Target, small ribosomal subunit protein eS6: MKLVISTPKDGKSYQIEIDNQKARPLLGTKIGNEVEGSPLGLTGYTLQVTGGTDKDGFPMRKDLHGTERKRLLLTKGTGLKKAKHGERRKKTIRGNIIAEDLAQINLKVLQAGQKEIPELLGLTPAEEAKPEQAETKTQETQAGA

Starting binder: GEEEKKERLRLARLAFNDAEAYAYAYGDFDYDAAYFFDEDEDDLEETFNKIKEAVESSETYSSEQAERIMRRLHDIMVENGLIDEDVYNR

This is the structural model for those sequences.
């Protein structure tokens, strides 16, 4: 199970692998809930559950209650111009409650503690490890020589 | 076969969600996988282009941020054999 912790004020995200034991404080929470960072090793942090994905890739939706998948009749969103006229499609989405069936849980920082996330978790920030903004598309074999 | 099609769609949804989580650091993401992925269609090159158009037209992301998001998605989908390397460049 992967956690993605986003820090919108810094424009950074951190991905960590956790097991079911570390995931237990998140179980039973839903999208929009605030959680304390202390059980995750982020002392002083307050986080908000923003979403997640189950093992089959079905996204959570905040307006679907529960842990179950449902096939809902959805229309194309406003950002999709190639939607067939008048067509609605049943799509599988996953409920808004965190459970052990998730492959990924998305969190964002609401209130930061005194220490930075990499220091508390012993991680290198993903963005710091690759600070190449638009130039990562070049195929250089020797980055960081 | 029908099982192979489902597995490709599963991997594509997971790739999208990985890229979406990366993008969330820049701001709210108004799109989810359910808007882009049809359970009846597996034209993943067309789906990639739809996602690219949506991300690039979003007011949430700068051009650089949109490019990072789409490069992340492209790399994961190529790595999983879902689209060809040429799709990003058209």
């Amino acid at each position: 199970m992967k956690l993605v912790i986003s820090t919108p004020k810094d424009g950074k995200s951190y991905q960590i692998e956790i097991d079911n034991q570390k995931a237990r404080p998140l179980l039973g929470t839903k999208i929009g809930n605030e959680v304390e960072g202390s059980p995750l090793g982020l002392t002083g942090y307050t986080l908000q559950v923003t979403g997640g994905t189950d093992k089959d890739g079905f996204p959570m939706r905040k307006d679907l209650h529960g842990t179950e998948r449902k096939r809902l009749l959805l229309t194309k969103g406003t950002g999709l111009k190639k939607a067939k006229h008048g067509e609605r499609r049943k799509k599988t989405i996953r409920g808004n409650i965190i459970a052990e069936d998730l492959a990924q849980i998305n969190l964002k920082v609401l209130q930061a503690g005194q220490k930075e996330i990499p220091e508390l978790l012993g991680l290198t920030p993903a963005e710091e490890a690759k600070p190449e903004q638009a130039e990562t598309k070049t195929q250089e074999t020797q980055a960081g020589a | 076969g029908e099982e192979e099609k489902k597995e490709r769609l599963r991997l594509a949804r997971l790739a999208f969600n990985d890229a979406e989580a990366y993008a969330y650091a820049y701001g709210d993401f108004d799109y989810d996988a359910a808007y882009f992925f049809d359970e009846d269609e597996d034209d993943l090159e067309e789906t990639f282009n739809k996602i690219k158009e949506a991300v690039e037209s979003s007011e949430t992301y700068s051009s650089e941020q949109a490019e990072r998001i789409m490069r992340r998605l492209h790399d994961i989908m190529v790595e999983n054999g879902l689209i060809d390397e040429d799709v990003y460049n058209r």

The site spans several target strands and the loop from Lys55 to Arg61. The binder's first helix lies across the strands and the start of that loop, while the binder loop that follows brings acidic side chains to the target's Arg61, Arg71, Arg89 and Lys91. All structures and binding effects here are computed, not measured.

## Positions 13 and 38

R13F with D38W has an unfavorable predicted effect on binding. Binder Arg13 hydrogen-bonds to the backbone of target Asp56, and binder Asp38 forms salt bridges with target Arg89 and Lys91. The aromatic replacements remove both charges, and no reliable pose emerges.

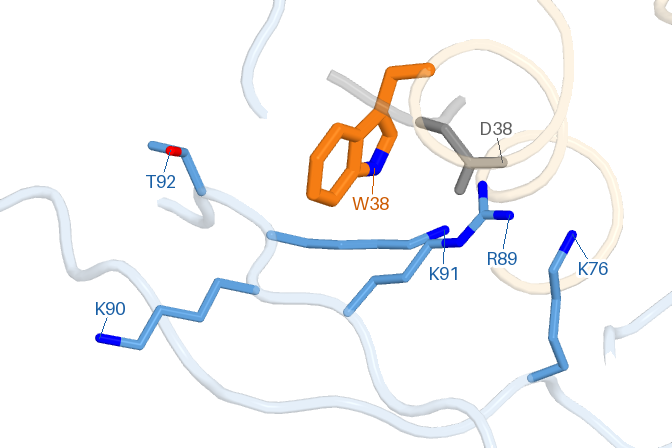
D38W overlaid on the earlier pose near target Arg89 and Lys91, with the old side chain gray, the new one orange and target residues blue. Here and below, any dashes link polar atoms that lie close in one sampled model; a bond that most other predictions lack is treated as absent in the text.

## Positions 13 and 21

With R13S and A21D applied, binding is expected to weaken. The variant cannot be placed with confidence. Serine probably falls short of the target loop, while aspartate puts a charge where alanine meets the target's nonpolar Val4.

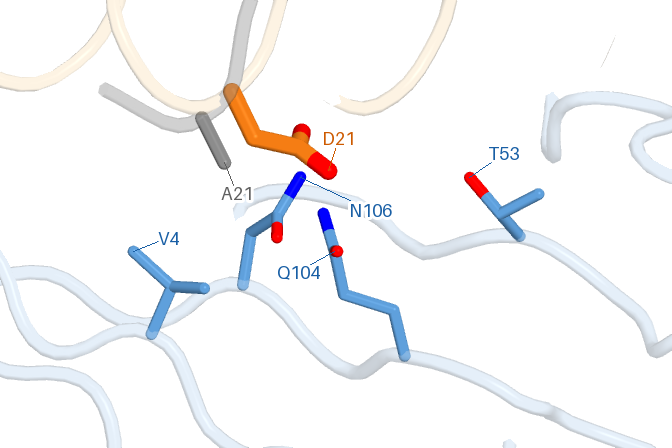
A21D overlaid on the earlier pose, with target Val4, Thr53 and Asn106.

## Positions 13 and 21 again

R13K with A21G moves predicted binding upward, and this variant becomes the working design. Binder Lys13 keeps only the contact with target Gly57, and Gly21 merely grazes the strands. However, binder Leu14 and Asn17 gain backbone hydrogen bonds to target Gln104 and Asn106, respectively, suggesting that the trimmed helix seats better.

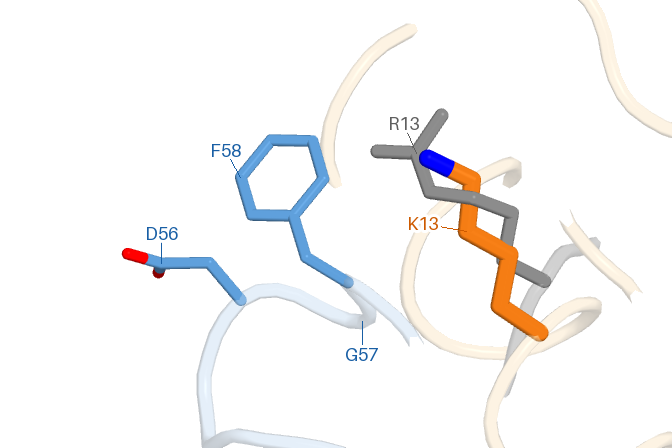
R13K beside target Asp56, Gly57 and Phe58.

## Positions 14 and 39

The sequence containing L14S and E39Y is predicted to bind far more loosely. Binder Leu14 rests against target Thr53 and Gln104, and binder Glu39 pairs with target Arg71. The edits remove nonpolar bulk and a complementary charge, and the pose becomes uncertain.

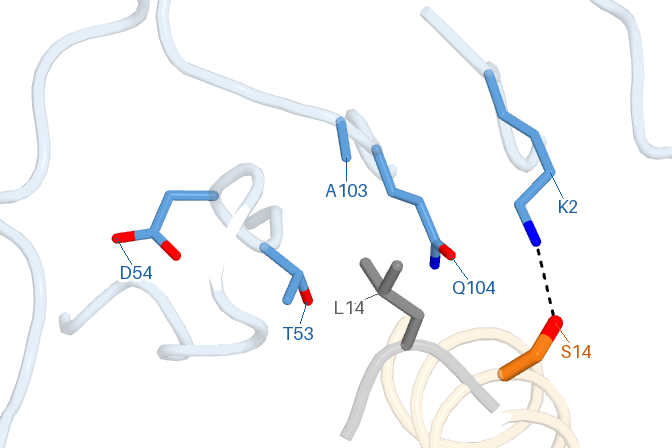
L14S with target Thr53, Asp54 and Gln104.

## Positions 21 and 35

With G21F and Y35T in place, the binder is modelled to bind much worse. No dependable pose results. Phenylalanine may crowd the strands beneath the helix, while threonine offers less surface than tyrosine to target Thr75, Lys76 and Gly77.

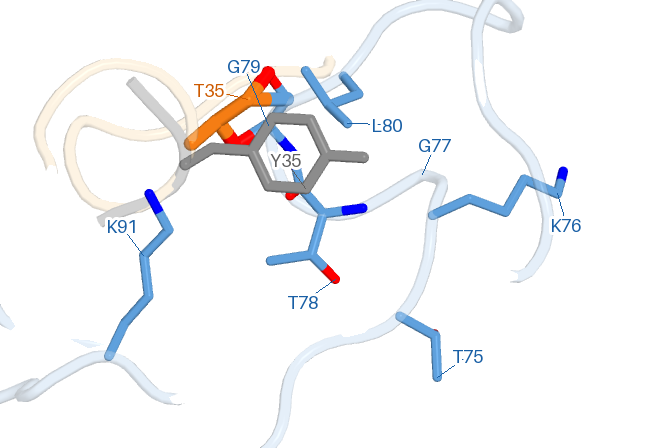
Y35T with target Thr75, Lys76 and Gly77.

## Positions 18 and 39

The predicted effect of D18N with E39D is favorable, and both edits are carried forward. Binder residue 18 trades a salt bridge with target Lys2 for a hydrogen bond to Gln15. The shorter Asp39 gives up target Arg71 but nestles against Lys91 and hydrogen-bonds to Thr92, including its backbone. Binder Tyr22 also gains contact with target Val4. Close fit may matter more here than the lost ion pairs.

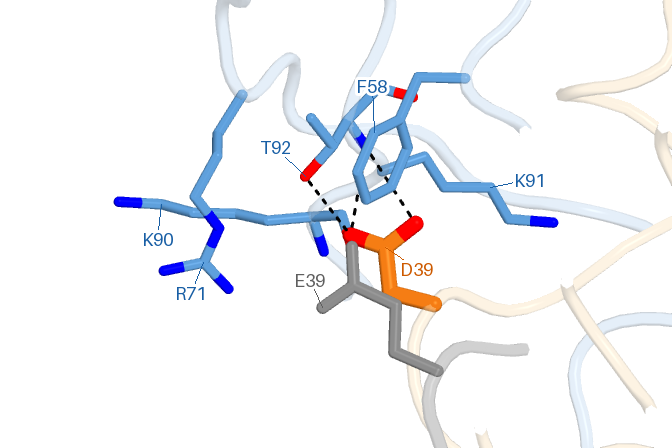
E39D with target Arg71, Lys91 and Thr92.

## Positions 32, 34 and 46

With D32N, A34S and E46W applied, binding is expected to strengthen, and all three join the working design. Binder Asn32 exchanges a salt bridge with target Arg61 for contact with Pro59 and Arg61 and a hydrogen bond to the Met60 backbone. The new hydroxyl of binder Ser34 can now hydrogen-bond to Arg61. In the second helix, Trp46 covers target Leu80 and Lys81, where glutamate hardly reached. Any of these could contribute.

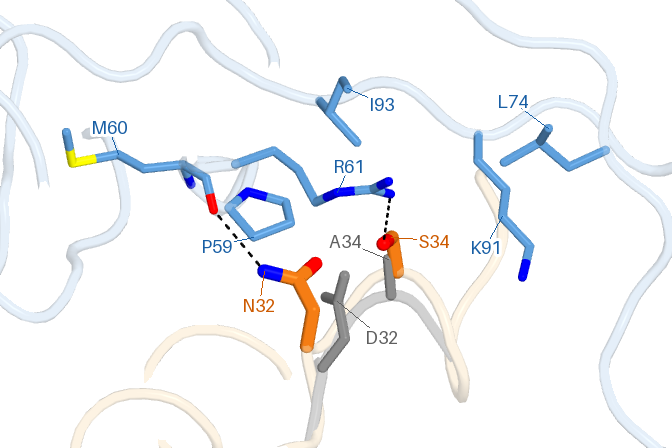
A34S and D32N with target Pro59, Met60, Arg61 and Lys91.

## Positions 10 and 37

R10E with F37W sends predicted binding sharply downward. No trustworthy pose remains. Binder Arg10 hydrogen-bonds to the backbone of target Lys55 and lies against Asp56, which would probably repel glutamate. Binder Phe37 only brushes target Lys91, so the role of the larger ring is unclear.

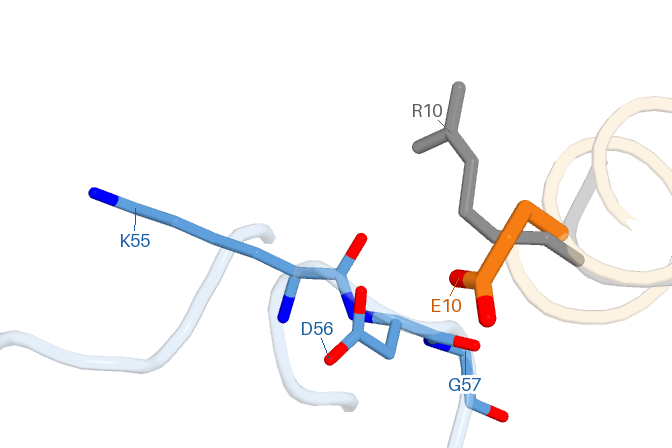
R10E overlaid on the earlier pose, with target Lys55, Asp56 and Gly57.

## Positions 10 and 28

The sequence containing R10E and D28S is predicted to bind far more weakly. Its placement is unresolved, and serine cannot keep the salt bridge from binder Asp28 to target Lys108. The shared charge reversal is a likely cause here and in the previous variant, though it is never tested alone.

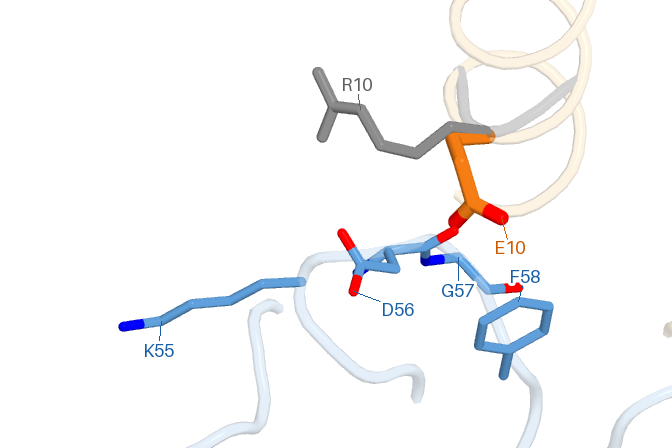
R10E overlaid on the earlier pose, with target Lys55 through Phe58.

## Positions 14 and 32

With L14E and N32S in place, modelled binding is much poorer. The complex has no convincing arrangement. Glutamate brings charge to leucine's contact with target Thr53, and serine may be too short to reach the backbone of target Met60.

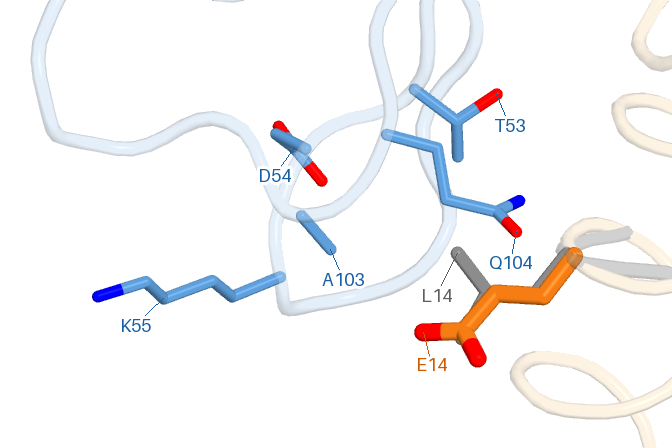
L14E overlaid on the earlier pose, with target Thr53, Asp54 and Gln104.

## Positions 14 and 37

L14Q with F37A has a strongly unfavorable predicted effect. The pose is again uncertain. Glutamine is near leucine's size and uncharged, so its polarity may be the difficulty, although losing the Phe37 ring could also unsettle the binder loop.

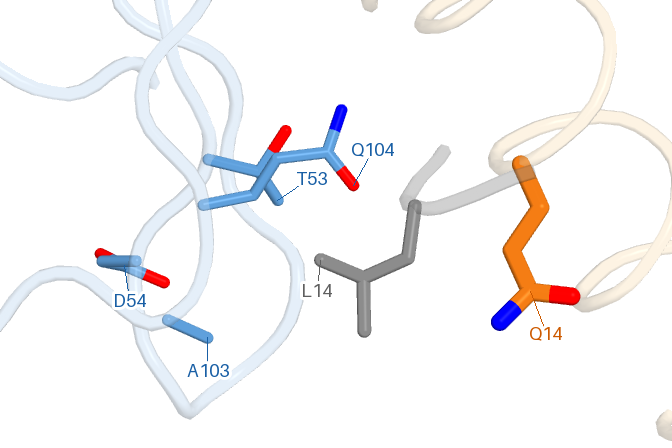
L14Q with target Thr53, Ala103 and Gln104.

## Positions 25 and 33

With A25G and A33L applied, binding is expected to fall steeply. Binder Ala25 sits against target Gly11 and Lys12, and binder Ala33 against target Pro59. In the variant's shifted pose, Gly25 hydrogen-bonds to target Ser6 instead, and Leu33 finds no stable partner. Binder Asn17 and Asn32 lose their bonds to target Asn106 and Met60, suggesting that the alanines help hold the alignment.

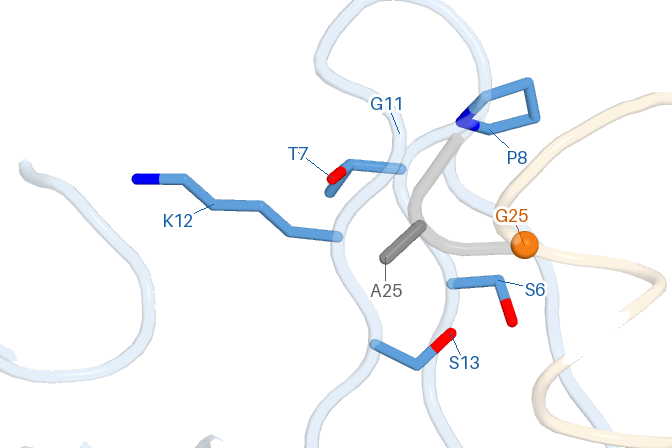
A25G with target Ser6, Gly11 and Lys12.

## Positions 14 and 46

L14A with W46E takes predicted binding a long way down. No reliable pose survives the shrinking of leucine and the removal of tryptophan from target Leu80 and Lys81. Serine, glutamate, glutamine and alanine at binder position 14 all accompany large losses, which points to a need for nonpolar bulk, though each comes with another edit.

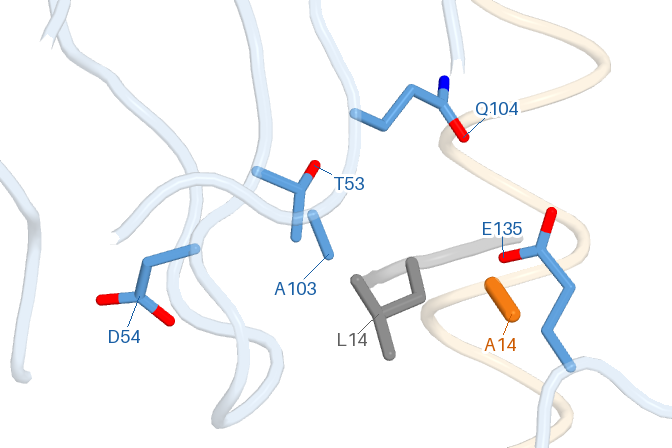
L14A with target Thr53, Ala103 and Gln104.

## Positions 13 and 41

The sequence containing K13Y and E41L is predicted to bind much less tightly. Binder Tyr13 adds contact with target Pro59, but binder Arg10 loses its bond to the target's Lys55 backbone, and Asp39 its contact with target Lys90. Leu41 loses glutamate's faint touch on target Lys76. The ring may disturb its neighbors, but these changes hardly explain so large a loss.

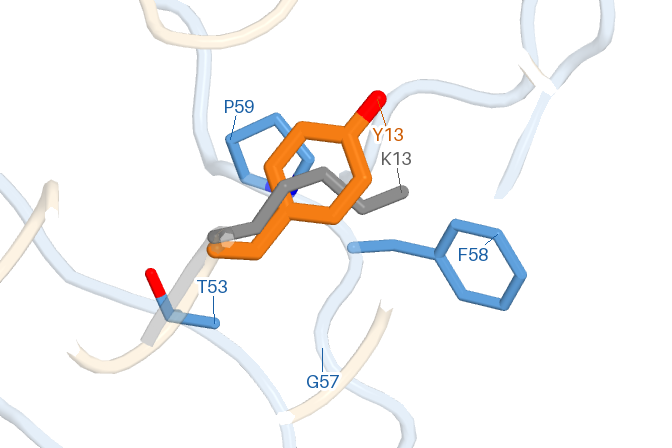
K13Y with target Gly57, Phe58 and Pro59.

## Positions 18 and 43

With N18Q and D43E in place, the binder is modelled to bind worse. Binder Gln18 keeps the bond to target Gln15, although binder Arg72 loses its own. Binder Glu43 and Asp39 gain salt bridges to target Lys82 and Arg71, respectively. The contacts do not clearly explain the decline, but added ion pairs evidently guarantee no gain.

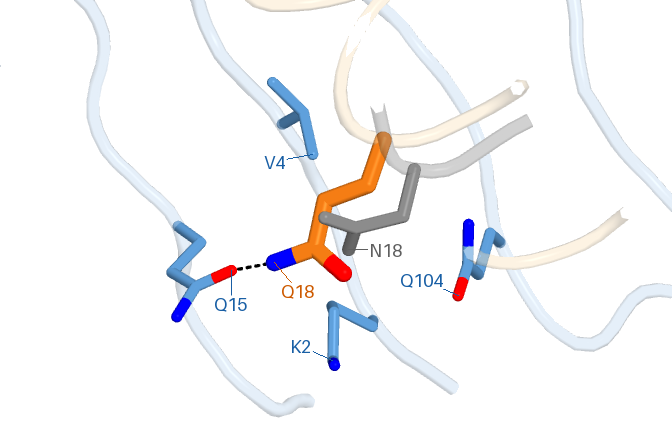
N18Q with target Lys2, Val4 and Gln15.

## Positions 34 and 39

The predicted effect of S34A with D39E is severely unfavorable. Restoring these starting residues leaves the pose in doubt. Alanine lacks the hydroxyl that meets target Arg61, and the longer glutamate may disrupt aspartate's close fit along target Lys90 to Thr92.

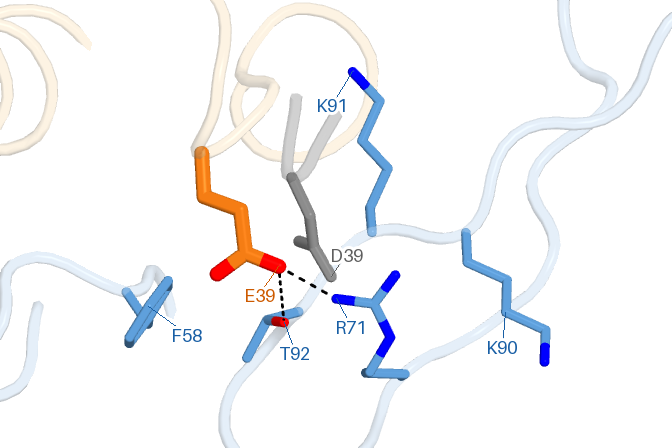
D39E with target Arg71, Lys90, Lys91 and Thr92.

## Positions 13, 21 and 24

With K13R, G21P and Y24R applied, binding is expected to be greatly reduced. Binder Arg13 regains its bond to target Asp56, but Arg24 only skims target Thr50, where tyrosine rested. The pose shifts, and binder Tyr22 loses its contacts with target Val4 and Ser13. Proline, which lacks a backbone NH, may distort the helix.

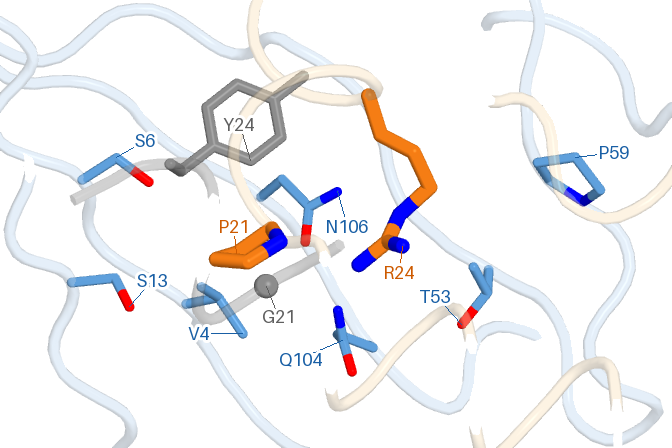
Y24R and G21P, with the old binder overlaid on the new pose, near target Val4, Ser13 and Pro59.

## Positions 26 and 37

Y26A with F37V turns predicted binding steeply downward. No confident placement is found. Binder Tyr26 covers target Gly11, and alanine probably cannot. Phe37 makes little target contact, yet tryptophan, alanine and valine there all accompany large losses, so it may support the binder's own shape.

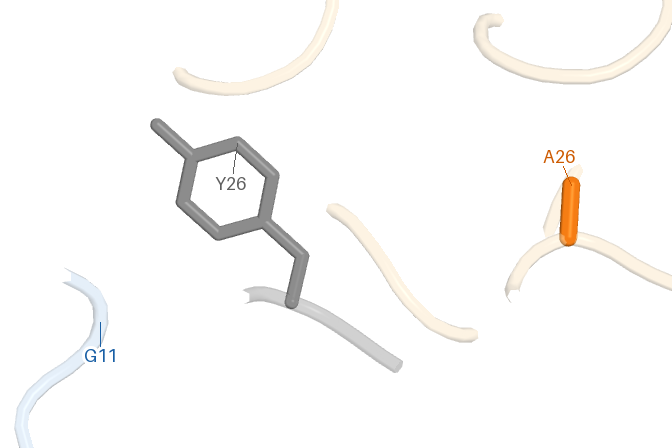
Y26A overlaid on the earlier pose, with target Gly11.

## Positions 31 and 49

The sequence containing Y31F and N49L is predicted to bind more tightly and becomes the working design. Neither binder position contacts the target consistently, before or after, so the contacts do not explain the gain. The more hydrophobic side chains may stabilize the binder itself.

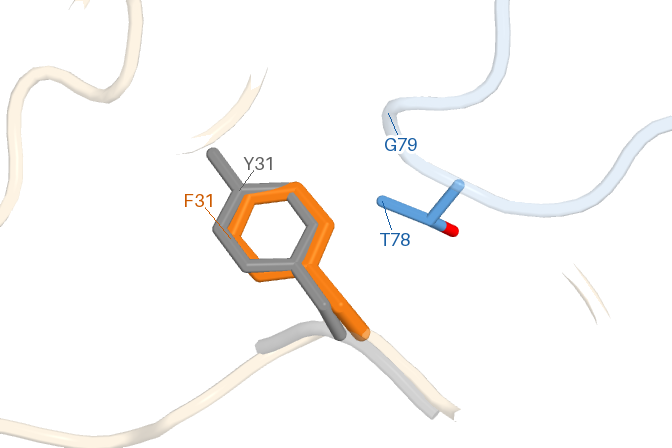
Y31F with target Thr78 and Gly79.

## What the target favors

The best design overall carries R13K, D18N, A21G, Y31F, D32N, A34S, E39D, E46W and N49L. It has a confidently modelled interface and is predicted to bind far better than the start.

Final binder: GEEEKKERLRLAKLAFNNAEGYAYAYGDFDFNASYFFDDDEDDLEWTFLKIKEAVESSETYSSEQAERIMRRLHDIMVENGLIDEDVYNR

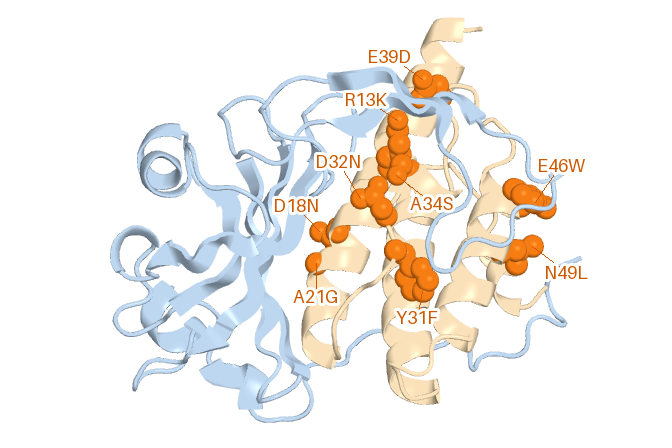
The final complex, with the target pale blue, the binder pale orange and side chains that differ from the start as orange spheres.

Because edits always come in groups, preferences at single positions are inferences. Along the binder's first helix, the predictions favor positive Arg10 and Lys13 by the target's Lys55 to Gly57, nonpolar Leu14 against target Thr53, and the amides of Asn17 and Asn18 bonding to target Thr53 and Gln15. Binder positions 21 and 25 suit glycine and alanine, respectively, while tyrosines at 22, 24 and 26 cover target Val4, Thr50 and Gly11.

In the binder loop, the predictions favor short side chains: Asn32, Ala33 and Ser34 against the target's Pro59 to Arg61, Asp28 by target Lys108, and Asp38 and Asp39 along target Arg89 to Thr92. Binder Phe36 and Trp46 supply aromatic surface at target Leu80 and Lys82, and hydrophobic residues suit positions 31 and 49.

The predictions argue against negative charge at binder position 10, small or polar residues at 14, aromatic rings at 13, charge, bulk or proline at 21, replacing Phe37, and giving up close hydrogen bonds for longer side chains.